The surface this binder covers is a patch of helices and connecting loops, where charged side chains mingle with hydrophobic ones and exposed backbone. It belongs to a bacterial transcriptional activator domain-containing protein from Rhizocola hellebori, and the binder is a nanobody. All structures and binding effects here come from computation, not experiment.

Target sequence: MDAEELGHALASNFHDDLLPELADEDWLCNEAEWFRQLRLHALESLSERLTHAGWFGAAVDVAMRAVRVDPFRESAHQTLIQAYLAEGNQLAAQRQYQSYRDILHREMGLQPTDRLTQLLAAA

Starting nanobody: QVQLQESGGGLVQPGGSLRLSCAASGSTSSINAMGWYRQVPGKERELVATILSSGTTGFADSARGRFTISRGNAKNTVYLQMNNLKPEDTAVYYCWSRGTDSGTERTWGQGTQVTVSS

Residues are numbered sequentially along each chain, not by an antibody scheme. Each trial makes one substitution in the working design, the best so far, and is judged against it.

## Trial 1: position 59

Problem: Explain how F59R changes binding to the target.

Solution: It erodes predicted binding. In CDR2, Phe59 forms a backbone-to-backbone hydrogen bond with the target's Met108. With arginine, the binder cannot be placed reliably. Arginine offers the same backbone, so that bond alone does not explain the loss.

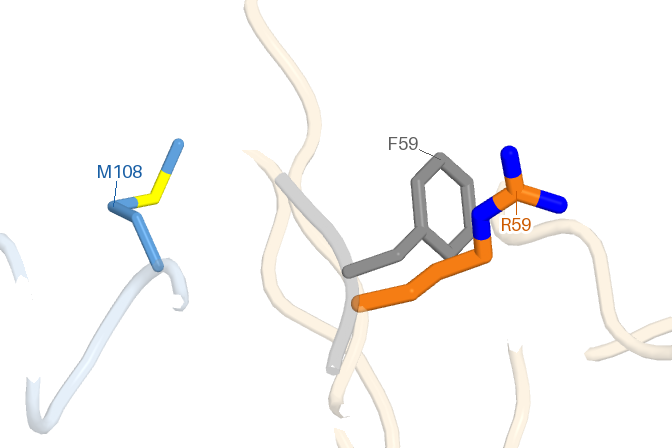
F59R beside the target's Met108, with the old side chain gray, the new one orange and target residues blue. Dashes in these pictures mark polar contacts in a single prediction; the description keeps to bonds found in a majority of the models.

## Trial 2: position 98

Problem: Rate R98W: helps, hurts, or neutral?

Solution: It helps, by prediction. In CDR3, Arg98 touches the target's Phe72 and forms a salt bridge with Glu107, but sits near the target's like-charged Arg106. Tryptophan lies against Phe72, Glu107 and Met108, and the binder shifts, losing contacts with the target's Trp27. A broad ring and less repulsion probably outweigh the salt bridge. R98W joins the working design.

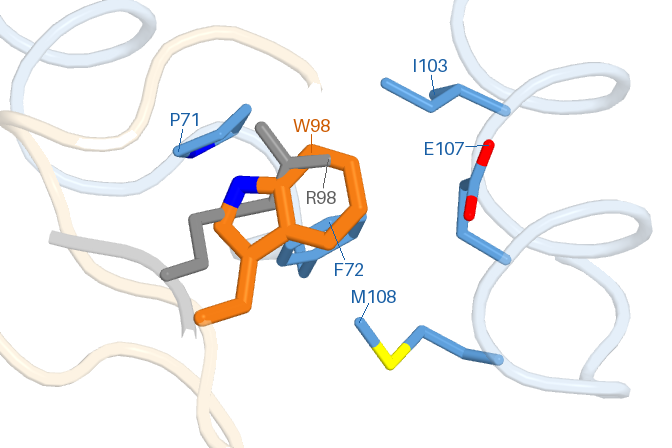
R98W among the target's Pro71, Phe72, Ile103, Glu107 and Met108.

## Trial 3: position 58

Problem: Does G58M make this nanobody a weaker binder of the target?

Solution: Yes, far weaker in the prediction. Gly58 in CDR2 only grazes the target's Leu110, and methionine leaves no dependable binding arrangement. There may be no room for a large side chain, or the loop may need glycine's flexibility.

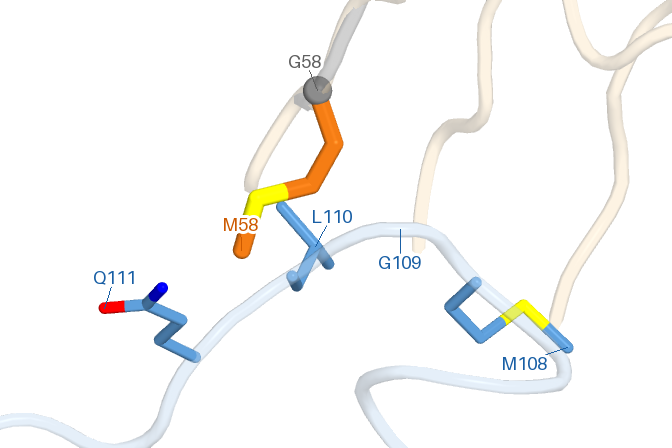
G58M, laid onto the earlier design's pose, near target residues Met108 to Gln111.

## Trial 4: position 32

Problem: True or false: N32F makes the nanobody a weaker binder of the target.

Solution: True, it is predicted to become weaker. Asn32 in CDR1 hydrogen-bonds to the target's Arg36 and the backbone of Val69, and rests against Asp70. Phenylalanine loses all of this and merely brushes Met108 as the binder repositions. The rigid ring seems a poor fit.

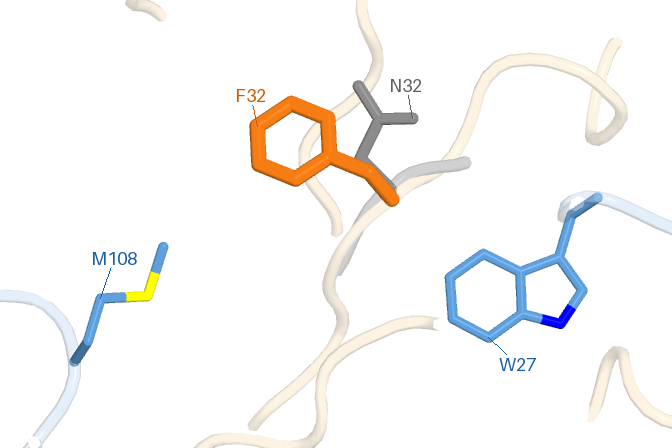
N32F with the target's Trp27 and Met108, the old binder laid onto the new pose.

## Trial 5: position 56

Problem: Is the T56S variant expected to keep, gain or lose binding?

Solution: It is expected to lose binding. Thr56 in CDR2 leans on the target's Leu110, whereas serine makes no lasting contact. Threonine's extra methyl group plausibly supplies that hydrophobic touch.

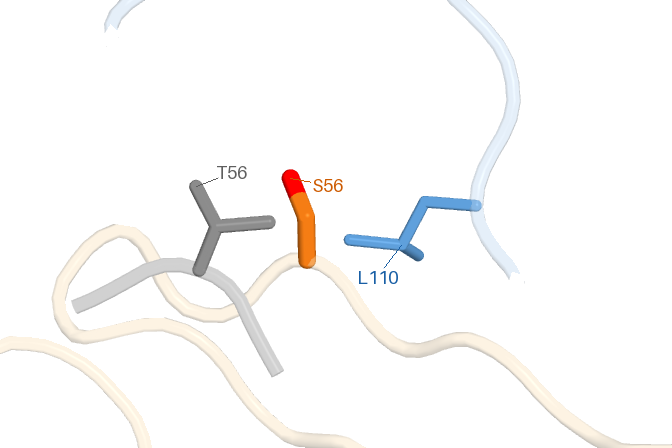
T56S beside the target's Leu110.

## Trial 6: position 52

Problem: Would L52Q be a step backward for this binder?

Solution: Yes, predicted binding worsens greatly. Leu52 in CDR2 nestles among the target's Phe72, Met108 and Leu110. With glutamine, no credible complex emerges. A polar amide is probably costly to bury among these oily side chains.

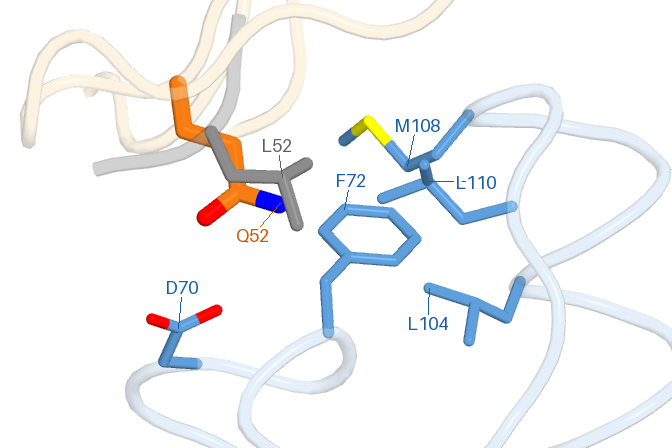
L52Q among the target's Asp70, Phe72, Leu104, Met108 and Leu110.

## Trial 7: position 58

Problem: How does G58F change binding to the target?

Solution: It sharply erodes predicted binding. Glycine's faint contact with the target's Leu110 gives way to a binder with no reliable placement. As with methionine, hydrophobic bulk appears unwelcome, even beside a leucine.

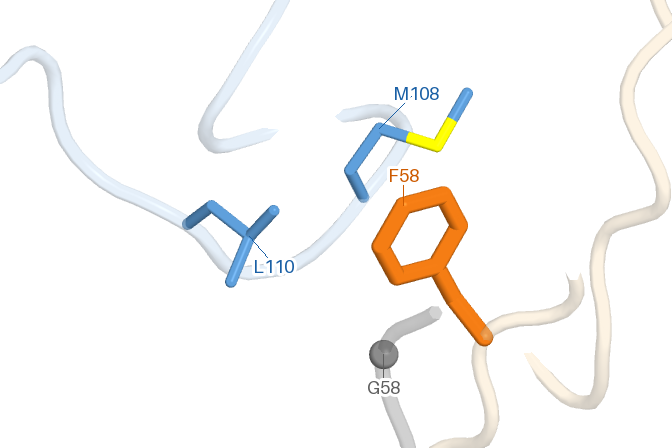
G58F near the target's Met108 and Leu110.

## Trial 8: position 53

Problem: Rate S53A: helps, hurts, or neutral?

Solution: It hurts, by prediction. Ser53 in CDR2 hydrogen-bonds to the target's Asp70. Alanine has no hydroxyl and makes no persistent contact. The binder moves and picks up contacts with the target's Gly109 and Arg36, which apparently do not compensate.

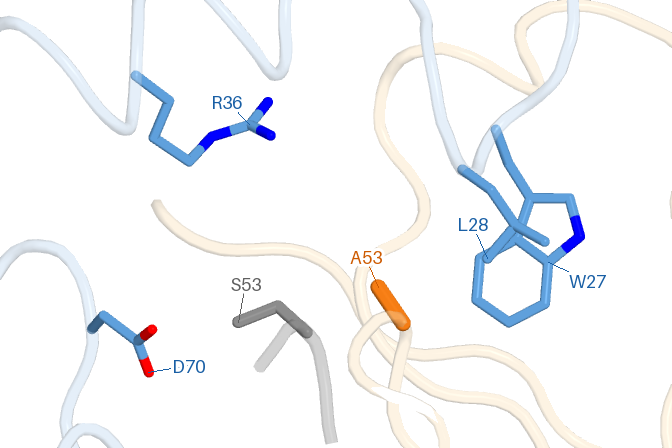
S53A with the target's Trp27, Leu28, Arg36 and Asp70.

## Trial 9: position 53

Problem: Does S53R make this nanobody a weaker binder?

Solution: No, predicted binding is about the same. As the binder shifts, arginine trades serine's bond to the target's Asp70 for a salt bridge with Glu33 and contact with Trp27. It also presses against the like-charged Arg36, so gains and costs may cancel. The working design keeps serine.

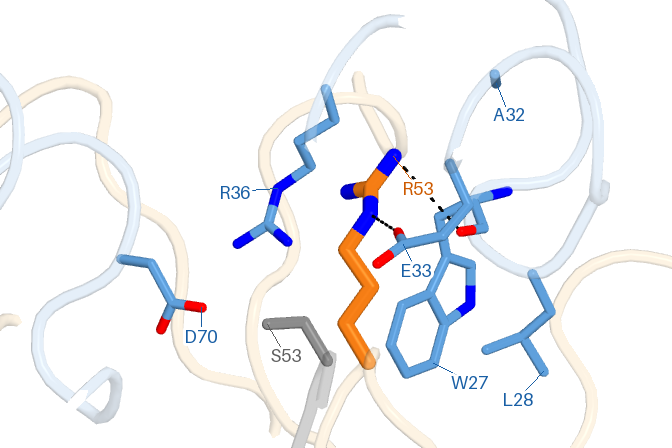
S53R near the target's Trp27, Glu33, Arg36 and Asp70.

## Trial 10: position 50

Problem: True or false: T50G makes the nanobody a weaker binder.

Solution: False, it is predicted to become stronger. Thr50 in CDR2 touches the target's Met108 and hydrogen-bonds to its backbone, while glycine only skims Glu107 and Met108. The binder resettles, giving up other contacts with Met108 and Leu110. Its Asn32 and Ala33 now reach the target's Phe72, and its Tyr37 bonds to the backbone of the target's Arg106. Removing the side chain perhaps permits a better overall fit. T50G is carried forward.

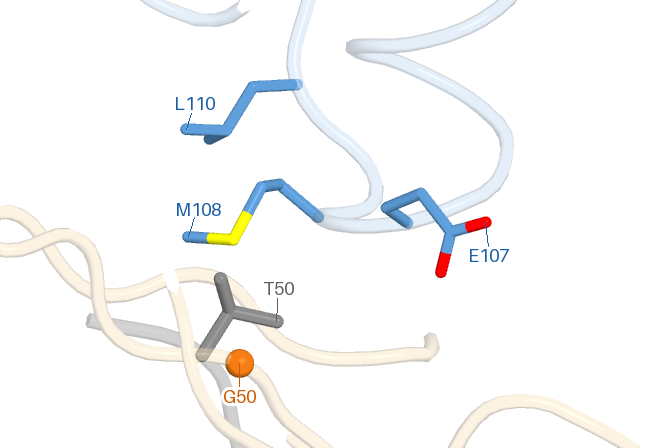
T50G beside the target's Glu107, Met108 and Leu110.

## Trial 11: position 101

Problem: Should we expect D101W to keep, gain or lose binding?

Solution: It is expected to keep it. Neither aspartate nor tryptophan at this CDR3 position holds a contact with the target, so the ring presumably has nothing to grip. Asp101 stays.

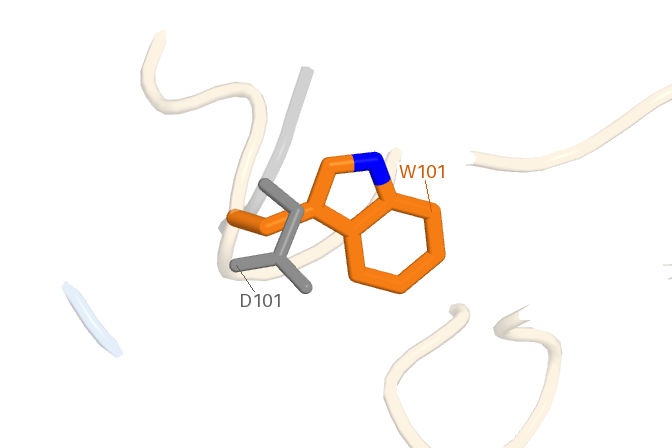
D101W, with no target residue close enough to be drawn.

## Trial 12: position 32

Problem: Would N32I be a step backward for this binder?

Solution: No, a predicted step forward. Asn32 now bonds to the backbone of the target's Val69 and touches Asp70 and Phe72. Isoleucine gives up the bond but fits against Arg36, Asp70, Pro71 and Phe72. Meanwhile, the binder's Thr100 takes over bonding to Val69, and its Asp101 pairs backbones with the target's Arg68. A compact hydrophobic group seems to suit this spot. N32I enters the working design.

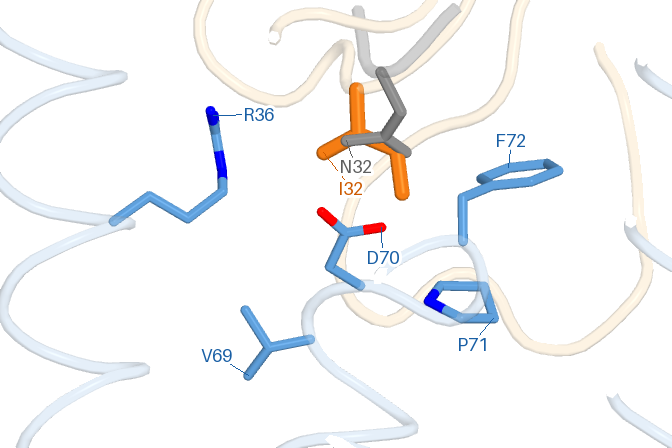
N32I among the target's Arg36, Val69, Asp70, Pro71 and Phe72.

## Trial 13: position 100

Problem: Explain briefly how T100H changes binding.

Solution: It erodes predicted binding. In CDR3, histidine still touches the target's Val69 but loses threonine's hydrogen bond to that backbone. The bond between the binder's Asp101 and the target's Arg68 goes too, suggesting that threonine helps position the loop.

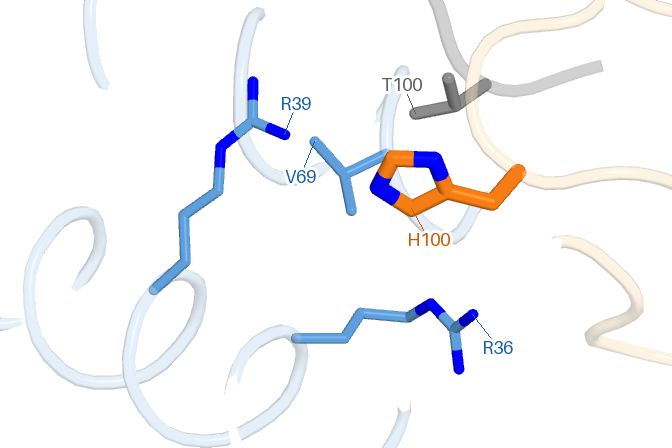
T100H near the target's Arg36, Arg39 and Val69.

## Trial 14: position 32

Problem: Rate I32F: helps, hurts, or neutral?

Solution: It hurts predicted binding badly. Phenylalanine keeps isoleucine's contacts with the target's Pro71 and Phe72 but loses Arg36 and Asp70. The binder shifts, and its Trp96, Trp98 and Thr100 lose contacts with the target's Glu107, Pro71 and Val69, respectively. Shape appears to matter here as well as hydrophobicity.

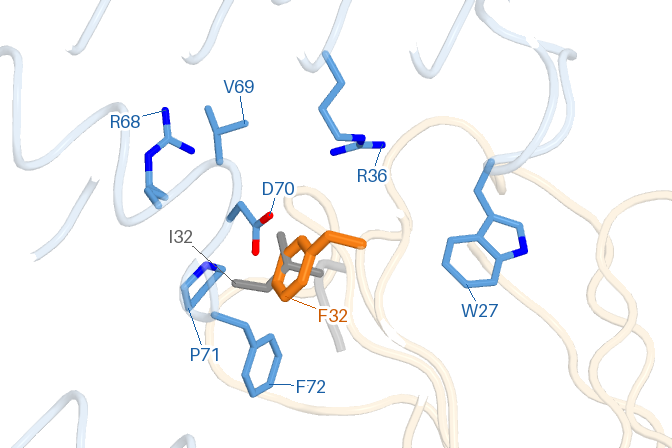
I32F with the target's Arg36, Val69, Asp70, Pro71 and Phe72.

## Trial 15: position 58

Problem: With Gly50 and Ile32 now in place, does G58F make a weaker binder?

Solution: Yes, far weaker in the prediction. Gly58 lightly touches the target's Met108 and Leu110, and phenylalanine again leaves the binder's placement uncertain. The intervening substitutions do not seem to have made room for it.

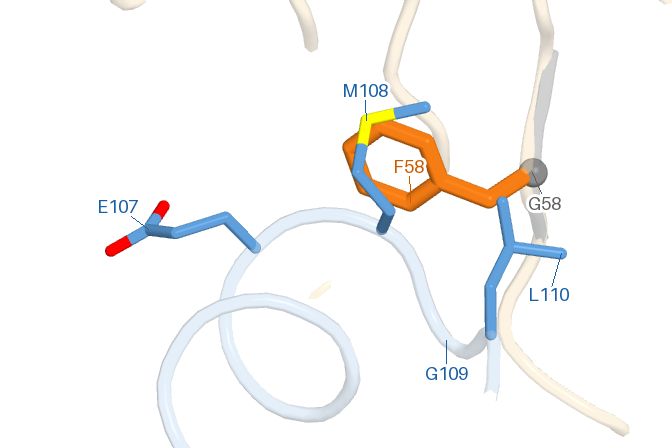
G58F, laid onto the earlier design's pose, near target residues Glu107 to Leu110.

## What this target wants

The best design carries N32I+T50G+R98W. Its predicted binding is far better than that of the start, though confidence in the modelled interface is only moderate.

Final sequence: QVQLQESGGGLVQPGGSLRLSCAASGSTSSIIAMGWYRQVPGKERELVAGILSSGTTGFADSARGRFTISRGNAKNTVYLQMNNLKPEDTAVYYCWSWGTDSGTERTWGQGTQVTVSS

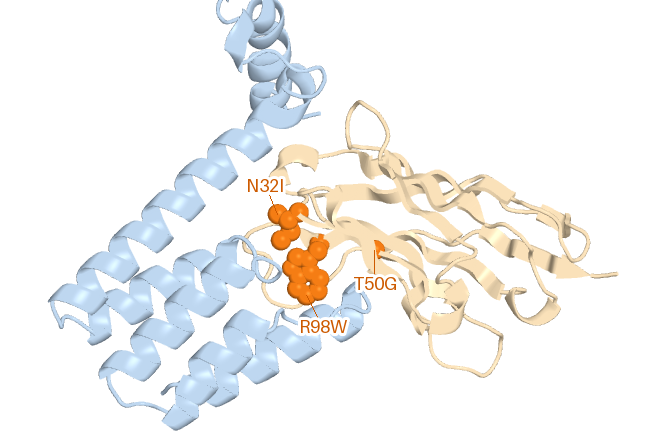
The whole final complex, with the target pale blue, the binder pale orange and the side chains that differ from the start as orange spheres.

The predictions favor hydrophobic cover around the target's Phe72: a compact, branched isoleucine at binder position 32, leucine at 52, which also meets the target's Met108, and tryptophan at 98, spanning the target's Pro71, Phe72, Ile103 and Glu107.

Around this core, they favor the binder's Thr100 for bonding to the target's backbone, a polar side chain at 53 that can reach a target carboxylate, glycine at 50 and 58, and the original Thr56 and Phe59.

They disfavor phenylalanine at binder position 32, glutamine at 52, bulk at 58, arginine at 59 and histidine at 100. Trimming side chains at 53 or 56 also costs predicted binding, and a large ring at 101, where it cannot reach the target, adds nothing.